# A minibinder and its mutants against a Flavobacteriales SRPBCC family protein

The target was an SRPBCC family protein from Flavobacteriales.

Target sequence: MKYKTEILIKKPIQEVIHKMDSADNMKHWQEGLVGAEHISGLPGQLGAKMKLTYDFGQRKMELIETITKQNFPREFHATYSTKGVRNIQQNYFESTANGHTKWIGENEFQPTNFMMNAMLFLMPKAFKKQTKTYMINFKNFVEQGISVANA

Starting binder sequence: STPEEEGNIFIQLLKAFDLFEEVAARPPSPERDRVLAESKALFLEAHRLLDEDTPEADQRVNQLLAKAERIQEAYLSQ

Folding the sequences together gives this model.
């Protein structure tokens, strides 16, 4: 299952990348994030693995991030794996004529069990909306300093 | 509970599907089959409403998924 998302951030690309390329900042735009633990490789570099831990109250989730390309400011790509699914995520960044930043996300979800396959077939737009929510949270954090960690 | 907890459609969806799988794993019975059928109907209505992409539709989706969770949890607590 594949989709594209896009958002305009009214800040220069170097400021956007500076905010994004910080594990400490992730909690300010990824609601529910409670842990980010380096596993292997050079932090922030190709092949690096990180365990991300989320607590949403009603459900807990762990993801393993693997960086598949690091070429800031233009692009950053990773895979995210958890029980039943792998996400292939590609991120592209462009400076606009007004000195703002366009963030383009490309996502593919590859189910590894039947229930996740059924969920992705029936409810693909729920996944796209969640991606857009995190992108909007990041926009608000970069533009206005609004943090989801202090809600 | 707060609206923010009910407002995360993605997390509610993951939980409702986890519960559905647990109900489906129980021994066959008319009550189990009714819970599964009602839960499927709620998921299909939520799927249709997600296409509208409005705050009103999102609130309705939250309500449908919460209902599915409630009936599934009630069955599993027996």
């Amino acid at each position: 299952m594949k989709y594209k998302t896009e958002i305009l951030i009214k800040k220069p690309i170097q400021e956007v990348i500076h905010k994004m390329d910080s594990a400490d900042n992730m909690k300010h735009w990824q609601e529910g994030l409670v842990g980010a633990e380096h596993i292997s490789g050079l932090p922030g570099q190709l092949g690096a693995k990180m365990k991300l831990t989320y607590d949403f109250g009603q459900r807990k989730m762990e993801l393993i991030e693997t960086i598949t390309k690091q070429n800031f400011p233009r692009e950053f790509h990773a895979t995210y794996s958890t029980k039943g699914v792998r996400n292939i995520q590609q991120n592209y960044f462009e400076s606009t004529a007004n000195g703002h930043t366009k963030w383009i996300g490309e996502n593919e979800f590859q189910p590894t069990n039947f229930m996740m396959n059924a969920m992705l077939f029936l409810m693909p737009k729920a996944f796209k909306k969640q991606t857009k929510t995190y992108m909007i949270n990041f926009k608000n954090f970069v533009e206005q300093g609004i943090s989801v960690a202090n809600a | 509970s707060t609206p923010e907890e009910e407002g995360n459609i993605f997390i509610q969806l993951l939980k409702a599907f986890d519960l559905f799988e647990e109900v489906a794993a129980r021994p066959p019975s008319p009550e189990r089959d009714r819970v599964l059928a009602e839960s499927k109907a709620l998921f299909l209505e939520a799927h249709r409403l997600l296409d509208e992409d409005t705050p009103e539709a999102d609130q309705r989706v939250n309500q449908l998924l919460a209902k599915a969770e409630r009936i599934q949890e009630a069955y599993l607590s027996q």

Every structure and effect described here came from a computed prediction of the interface, not from measurement.

## 1. His47Trp

His47Trp, in the binder's second helix, underperformed the starting sequence in silico. The histidine had rested against target Leu122 and Met123 and hydrogen-bonded to the Leu122 backbone. With tryptophan, the binder could not be placed reliably. The indole may have been too bulky for a site so near the target's main chain, and His47 stayed.

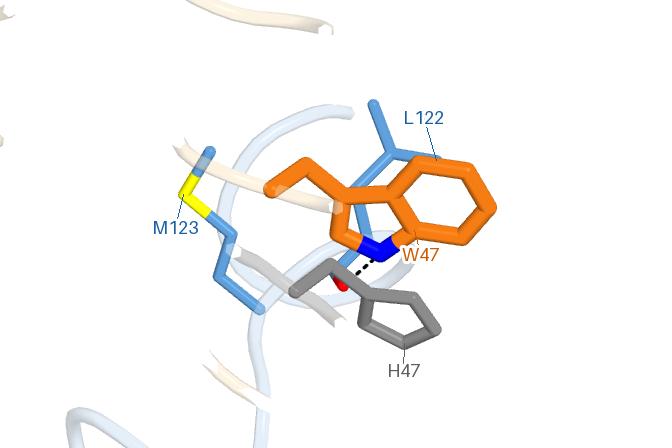
His47Trp beside target Leu122 and Met123, with the old side chain in gray, the new one in orange and target residues in blue. Only one of the repeated predictions is pictured each time, with dashes for its possible hydrogen bonds; the text counts only contacts that most of the models share.

## 2. Ala46Lys/Leu50Phe

The helix 2 double mutant Ala46Lys/Leu50Phe underperformed the parent sequence and was dropped. Binder Ala46 had only grazed target Met123, while Leu50 lay across target Lys125, Ala126 and Lys129. No dependable complex emerged. Either a charge beside the methionine or a rigid ring replacing the leucine could have spoiled the fit.

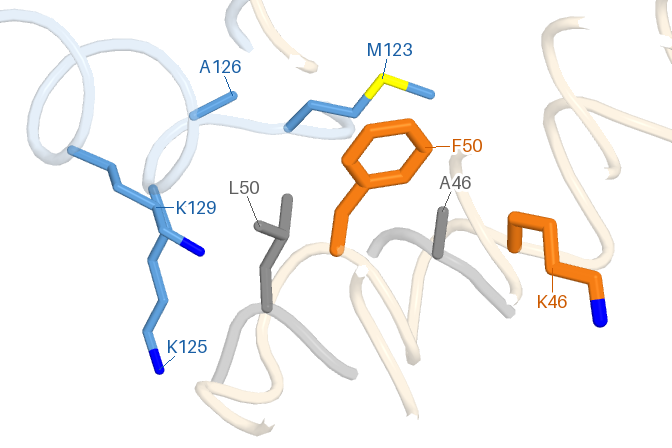
Ala46Lys/Leu50Phe with target Met123, Lys125, Ala126 and Lys129.

## 3. Glu21Ala

Glu21Ala, in helix 1, roughly matched the parent sequence in silico and was not kept. Alanine touched target Met115 as the glutamate had, which suggests that the carboxylate added little beside this nonpolar side chain.

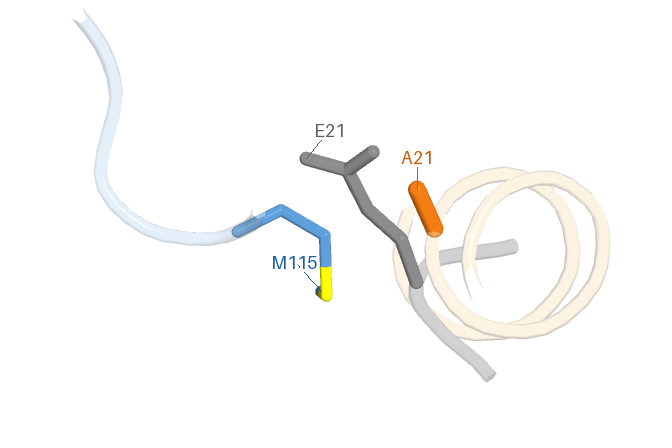
Glu21Ala next to target Met115.

## 4. Lys15Asn/Asp51Thr

Lys15Asn/Asp51Thr made no appreciable difference, so the parent sequence stood. In helix 1, Lys15 had leaned on target Gln58, whereas the asparagine hydrogen-bonded to neighbouring Arg59. In helix 2, threonine gave up the salt bridge from Asp51 to target Lys125. New nonpolar contacts, including binder Leu14 with target Met61 and binder Phe17 with target Ala118, may have offset that loss.

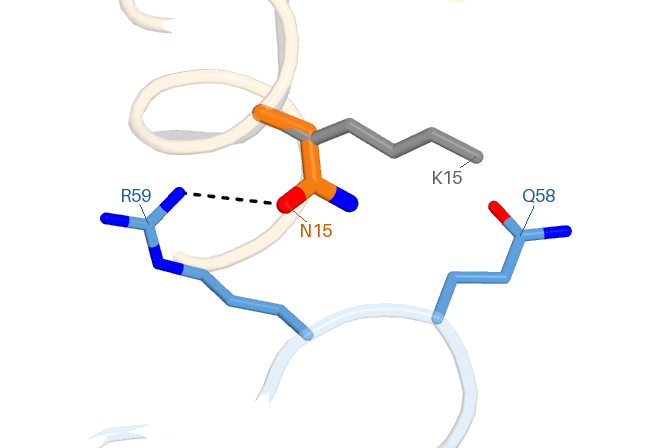
Lys15Asn with target Gln58 and Arg59.

## 5. Leu44Phe

With Leu44Phe in helix 2, the binder performed about as well as the parent sequence. The leucine had scarcely reached target Leu122, and the larger ring settled against it. That extra hydrophobic contact brought no clear predicted benefit, and Leu44 remained.

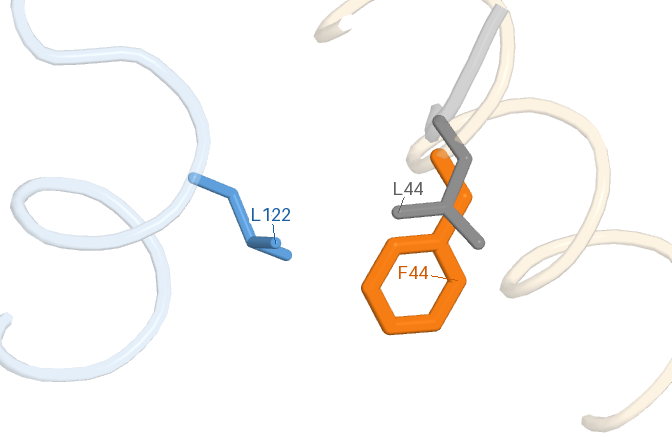
Leu44Phe beside target Leu122.

## 6. Phe20Leu/Glu21Ala

Phe20Leu/Glu21Ala, both in helix 1, outperformed the parent sequence in silico by a wide margin and replaced it. Phe20 had brushed target Met115, Leu20 made no persistent contact, and position 21 still touched that methionine. The gains lay elsewhere: binder Phe10 reached target Met119 and binder Phe17 reached target Ala118 and Leu122, although binder His47 lost its hydrogen bond to the Leu122 backbone.

Since Glu21Ala alone had been neutral, Phe20Leu probably mattered, by itself or together with the alanine. Smaller side chains may have let helix 1 settle more closely on the target's hydrophobic helix.

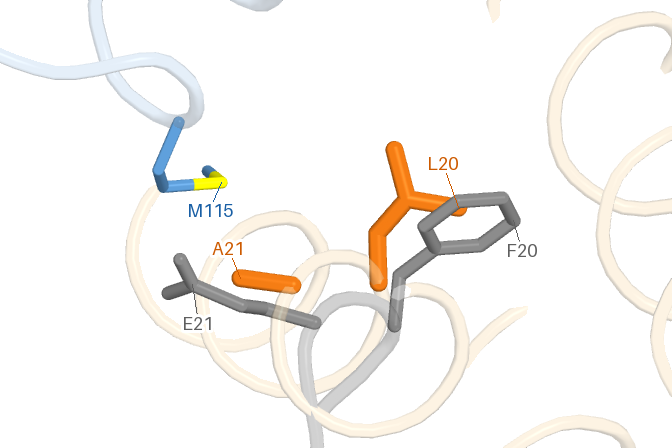
Phe20Leu/Glu21Ala with target Met115.

## 7. Phe17Thr/Asp58Glu

Phe17Thr/Asp58Glu underperformed the new parent sequence and was set aside. From helix 1, Phe17 had spanned target Met115, Ala118, Met119, Leu122 and Met123. Threonine kept Met115 and Met119 and added Met116, but lost the rest. In helix 3, Glu58 preserved the salt bridge to target Lys129, so removal of the ring seems the likelier cause, though the two changes were not separated.

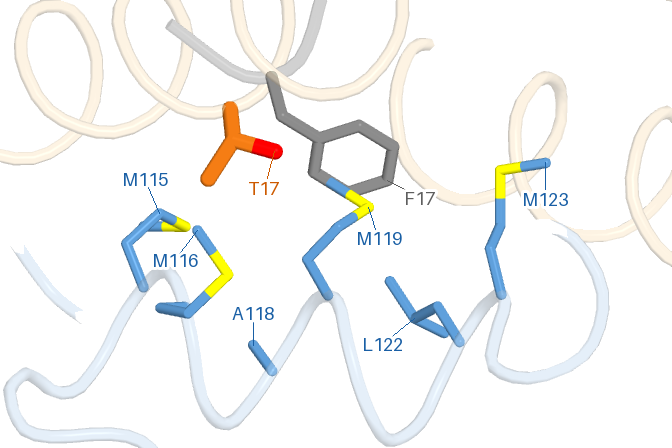
Phe17Thr among target Met115, Met116, Ala118, Met119, Leu122 and Met123.

## 8. Phe17Leu

On its own, Phe17Leu underperformed severely in silico, and the phenylalanine was retained. Leucine held on to target Met115 and Met119 but no longer reached Ala118, Leu122 or Met123, and binder Lys40 came away from target Leu122. Hydrophobicity alone was apparently insufficient, as this patch seemed to need the reach and flat face of a phenyl ring.

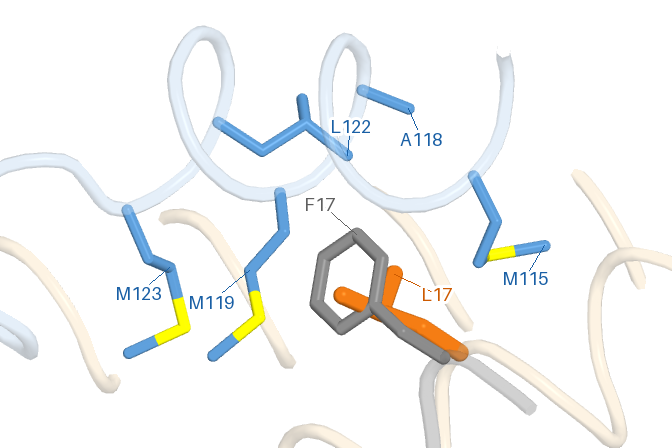
Phe17Leu facing target Met115, Ala118, Met119, Leu122 and Met123.

## 9. Asp51Glu

The helix 2 mutant Asp51Glu greatly underperformed the parent sequence and was discarded. Either acid formed a salt bridge with target Lys125. Elsewhere, binder His47 regained its hydrogen bond to the target Leu122 backbone, but binder Phe10, Lys40 and His47 lost their packing against target Met119, Leu122 and Met123, respectively. Accommodating the extra methylene may have shifted the binder, although the contacts only partly explain so large an effect.

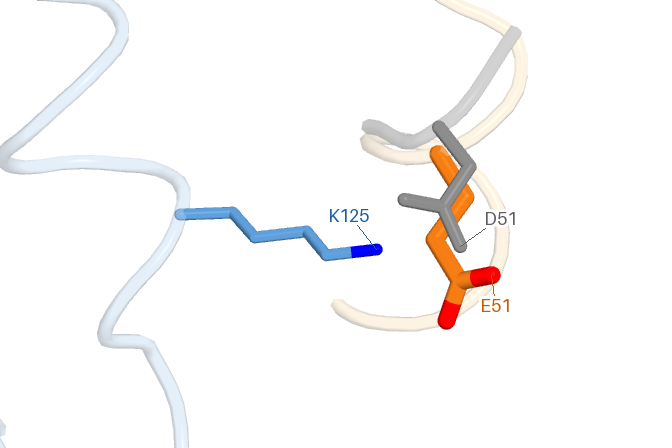
Asp51Glu with target Lys125.

## 10. Gln12Asn

Gln12Asn, in helix 1, outperformed the parent sequence in silico and was carried forward. Neither amide contacted the target consistently, so the effect was presumably indirect. Binder Ala21 and Ala24 now met target Phe114, and binder Phe43 met target Met123, extending the hydrophobic interface. How the shorter side chain brought this about was unclear.

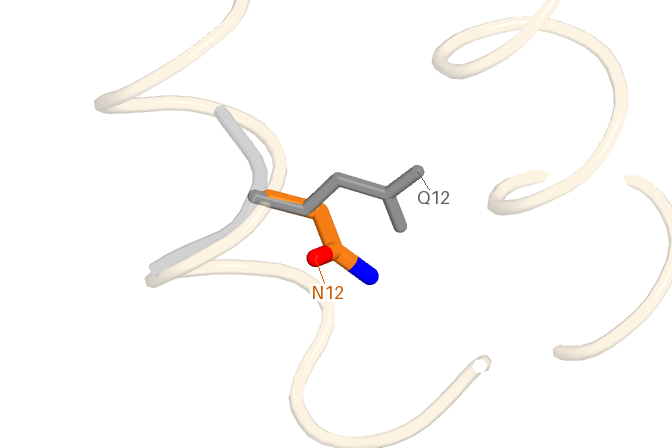
Gln12Asn, with no target residue near enough to be drawn.

## 11. Ile11Met/Ala46Arg

Combining Ile11Met in helix 1 with Ala46Arg in helix 2 gave a mutant that underperformed heavily and was not kept. Ile11 had rested on target Phe56, and Ala46 had lain just at the edge of target Met123. The mutant had no trustworthy docked position. As in mutant 2, a long cationic residue at binder position 46 was a plausible culprit, but in neither case was it tested alone.

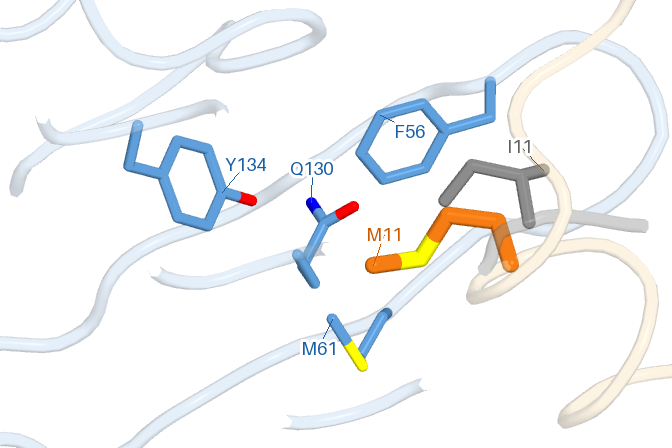
Ile11Met with target Phe56, Met61, Gln130 and Tyr134.

## 12. His47Asn

His47Asn outperformed the parent sequence and took its place. By this stage the histidine lay along target residues Leu122 to Lys125 and hydrogen-bonded to the Lys125 backbone. Asparagine kept that bond and the packing, except against Pro124. Binder Leu65 also reached target Met123, while hydrogen bonds from binder Asn8 to target Gln130 and binder Lys15 to target Gln58 disappeared. A compact amide may have satisfied the target's backbone while allowing closer packing nearby.

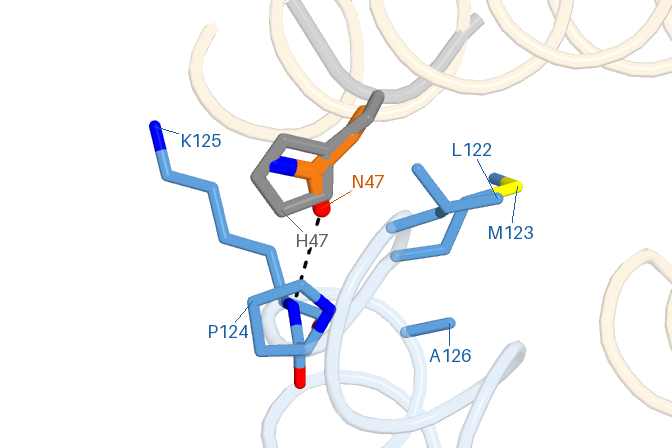
His47Asn alongside target Leu122, Met123, Pro124, Lys125 and Ala126.

## 13. Phe17Tyr/Asn47Tyr

Phe17Tyr/Asn47Tyr underperformed by a large margin in silico, leaving the parent sequence unchanged. Phe17 had covered the target's nonpolar patch from Met115 to Met123, and Asn47 had bonded to the target Lys125 backbone. No reliable complex was available to inspect. A hydroxyl in that patch could be costly, as could a large ring at position 47, in keeping with His47Trp.

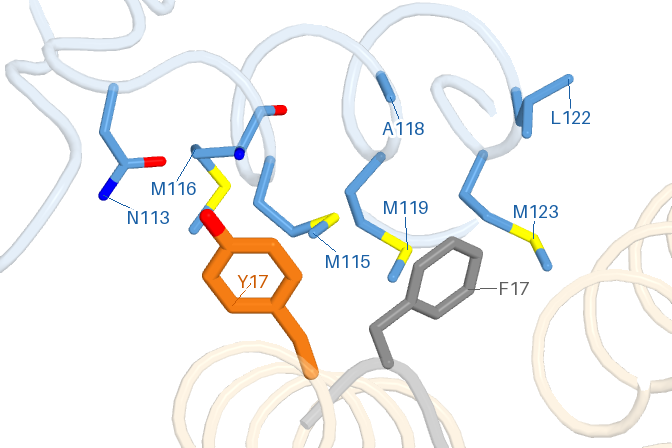
Phe17Tyr with target Asn113, Met115, Met116, Ala118, Met119, Leu122 and Met123.

## 14. Phe10Tyr/Ala46Ile

The Phe10Tyr/Ala46Ile mutant strongly underperformed the parent sequence and was dropped. In helix 1, Phe10 had contacted target Met119, Phe127 and Gln130, but tyrosine kept only the polar Gln130. Ile46 touched target Met123 as alanine had, while binder Asn47 lost target Leu122 and binder Leu65 lost target Met123. The hydroxyl may have drawn the ring away from its nonpolar partners, or the branched isoleucine may have crowded its neighbours.

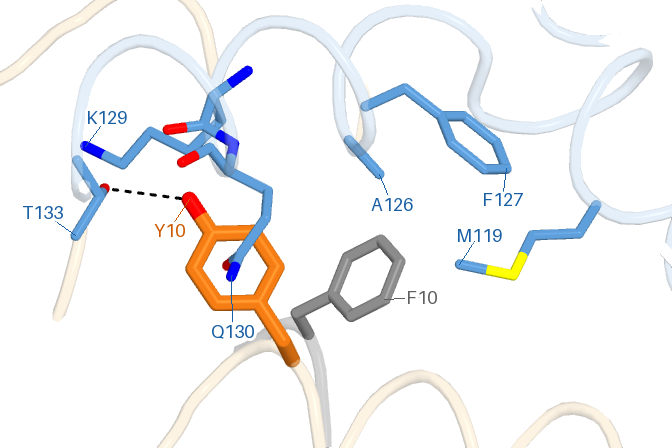
Phe10Tyr with target Met119, Ala126, Phe127, Lys129, Gln130 and Thr133.

## 15. Ile11Gly/Leu20Phe

Ile11Gly/Leu20Phe, both in helix 1, outperformed the parent sequence in silico, and both changes were adopted. Glycine largely gave up the isoleucine's contact with target Phe56, but binder Asn8 and Phe10 now met that ring, and binder Asn12 hydrogen-bonded to target Gln58. Binder Phe10 lost target Met119. Further along, Phe20 engaged target Phe114, Ala118 and Leu122, which leucine had only skimmed.

Phenylalanine at position 20 had made little contact in the starting binder, so its value probably depended on the surrounding sequence. The gain could not be assigned to either change alone.

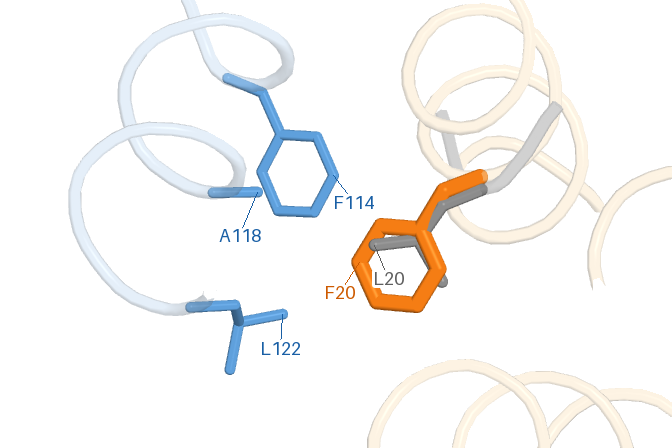
Leu20Phe against target Phe114, Ala118 and Leu122.

## 16. Ser77Ala

Ser77Ala came out about level with the parent sequence and was not retained. The position lay at the end of helix 3, where neither serine nor alanine made lasting contact with the target.

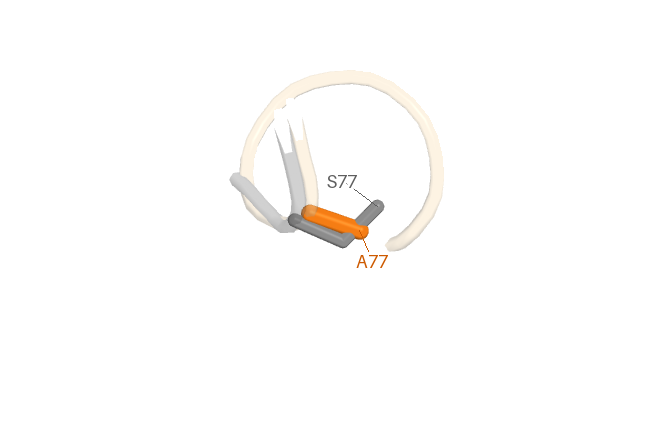
Ser77Ala, with no target residue close enough to show.

## 17. Phe17Tyr/Phe43Ala

With Phe17Tyr/Phe43Ala, the binder underperformed sharply in silico, and neither change was kept. Tyr17 hydrogen-bonded to the backbone of target Met119 and Met123 and lay against Met119 and Phe127, abandoning the phenylalanine's packing with target Met115, Ala118, Leu122 and Met123. Binder Leu13 and Leu14 also lost target Met119. In helix 2, Ala43 still touched target Leu122 and Met123, but offered far less surface than a ring. The new hydrogen bonds apparently did not repay the lost packing, though either change may have contributed.

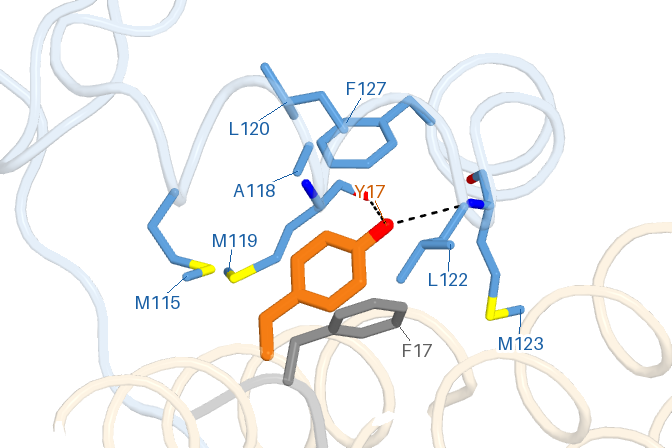
Phe17Tyr amid target Met115, Ala118, Met119, Leu120, Leu122, Met123 and Phe127.

## The final design and what this target wants

The best design was mutant 15, which far outperformed the starting binder in silico. It differed from the start by Ile11Gly/Gln12Asn/Glu21Ala/His47Asn, position 20 having returned to phenylalanine.

Final binder sequence: STPEEEGNIFGNLLKAFDLFAEVAARPPSPERDRVLAESKALFLEANRLLDEDTPEADQRVNQLLAKAERIQEAYLSQ

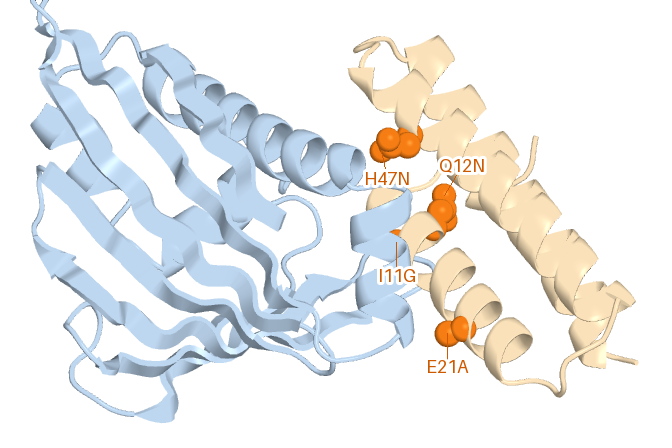
The whole final complex, with the target in pale blue, the binder in pale orange and side chains that differ from the start as orange spheres.

The predictions favored a binder that covered the target's methionine-rich surface, from Phe114 to Met123, with closely fitting nonpolar side chains. Binder Phe17 was central, supported by Leu13, Leu14, Phe20 and Phe43, with small alanines at 21 and 24 against target Phe114. Binder Phe10 met target Phe56 and Phe127, and glycine was accommodated next to it at position 11.

Around that core, the predictions favored short polar residues on the binder: Asn12 near target Gln58, Asn47 at the target Lys125 backbone, and Asp51 at that lysine's side chain. Further salt bridges joined binder Asp18 to target Arg59, and binder Asp53 and Asp58 to target Lys129, though their individual worth was not tested.

The clearest things to avoid were leucine at binder position 17, tryptophan at 47 and glutamate at 51. Tyrosine at 10, 17 or 47, threonine at 17 and larger residues in place of Ala46 were also disfavored, although that evidence came only from double mutants.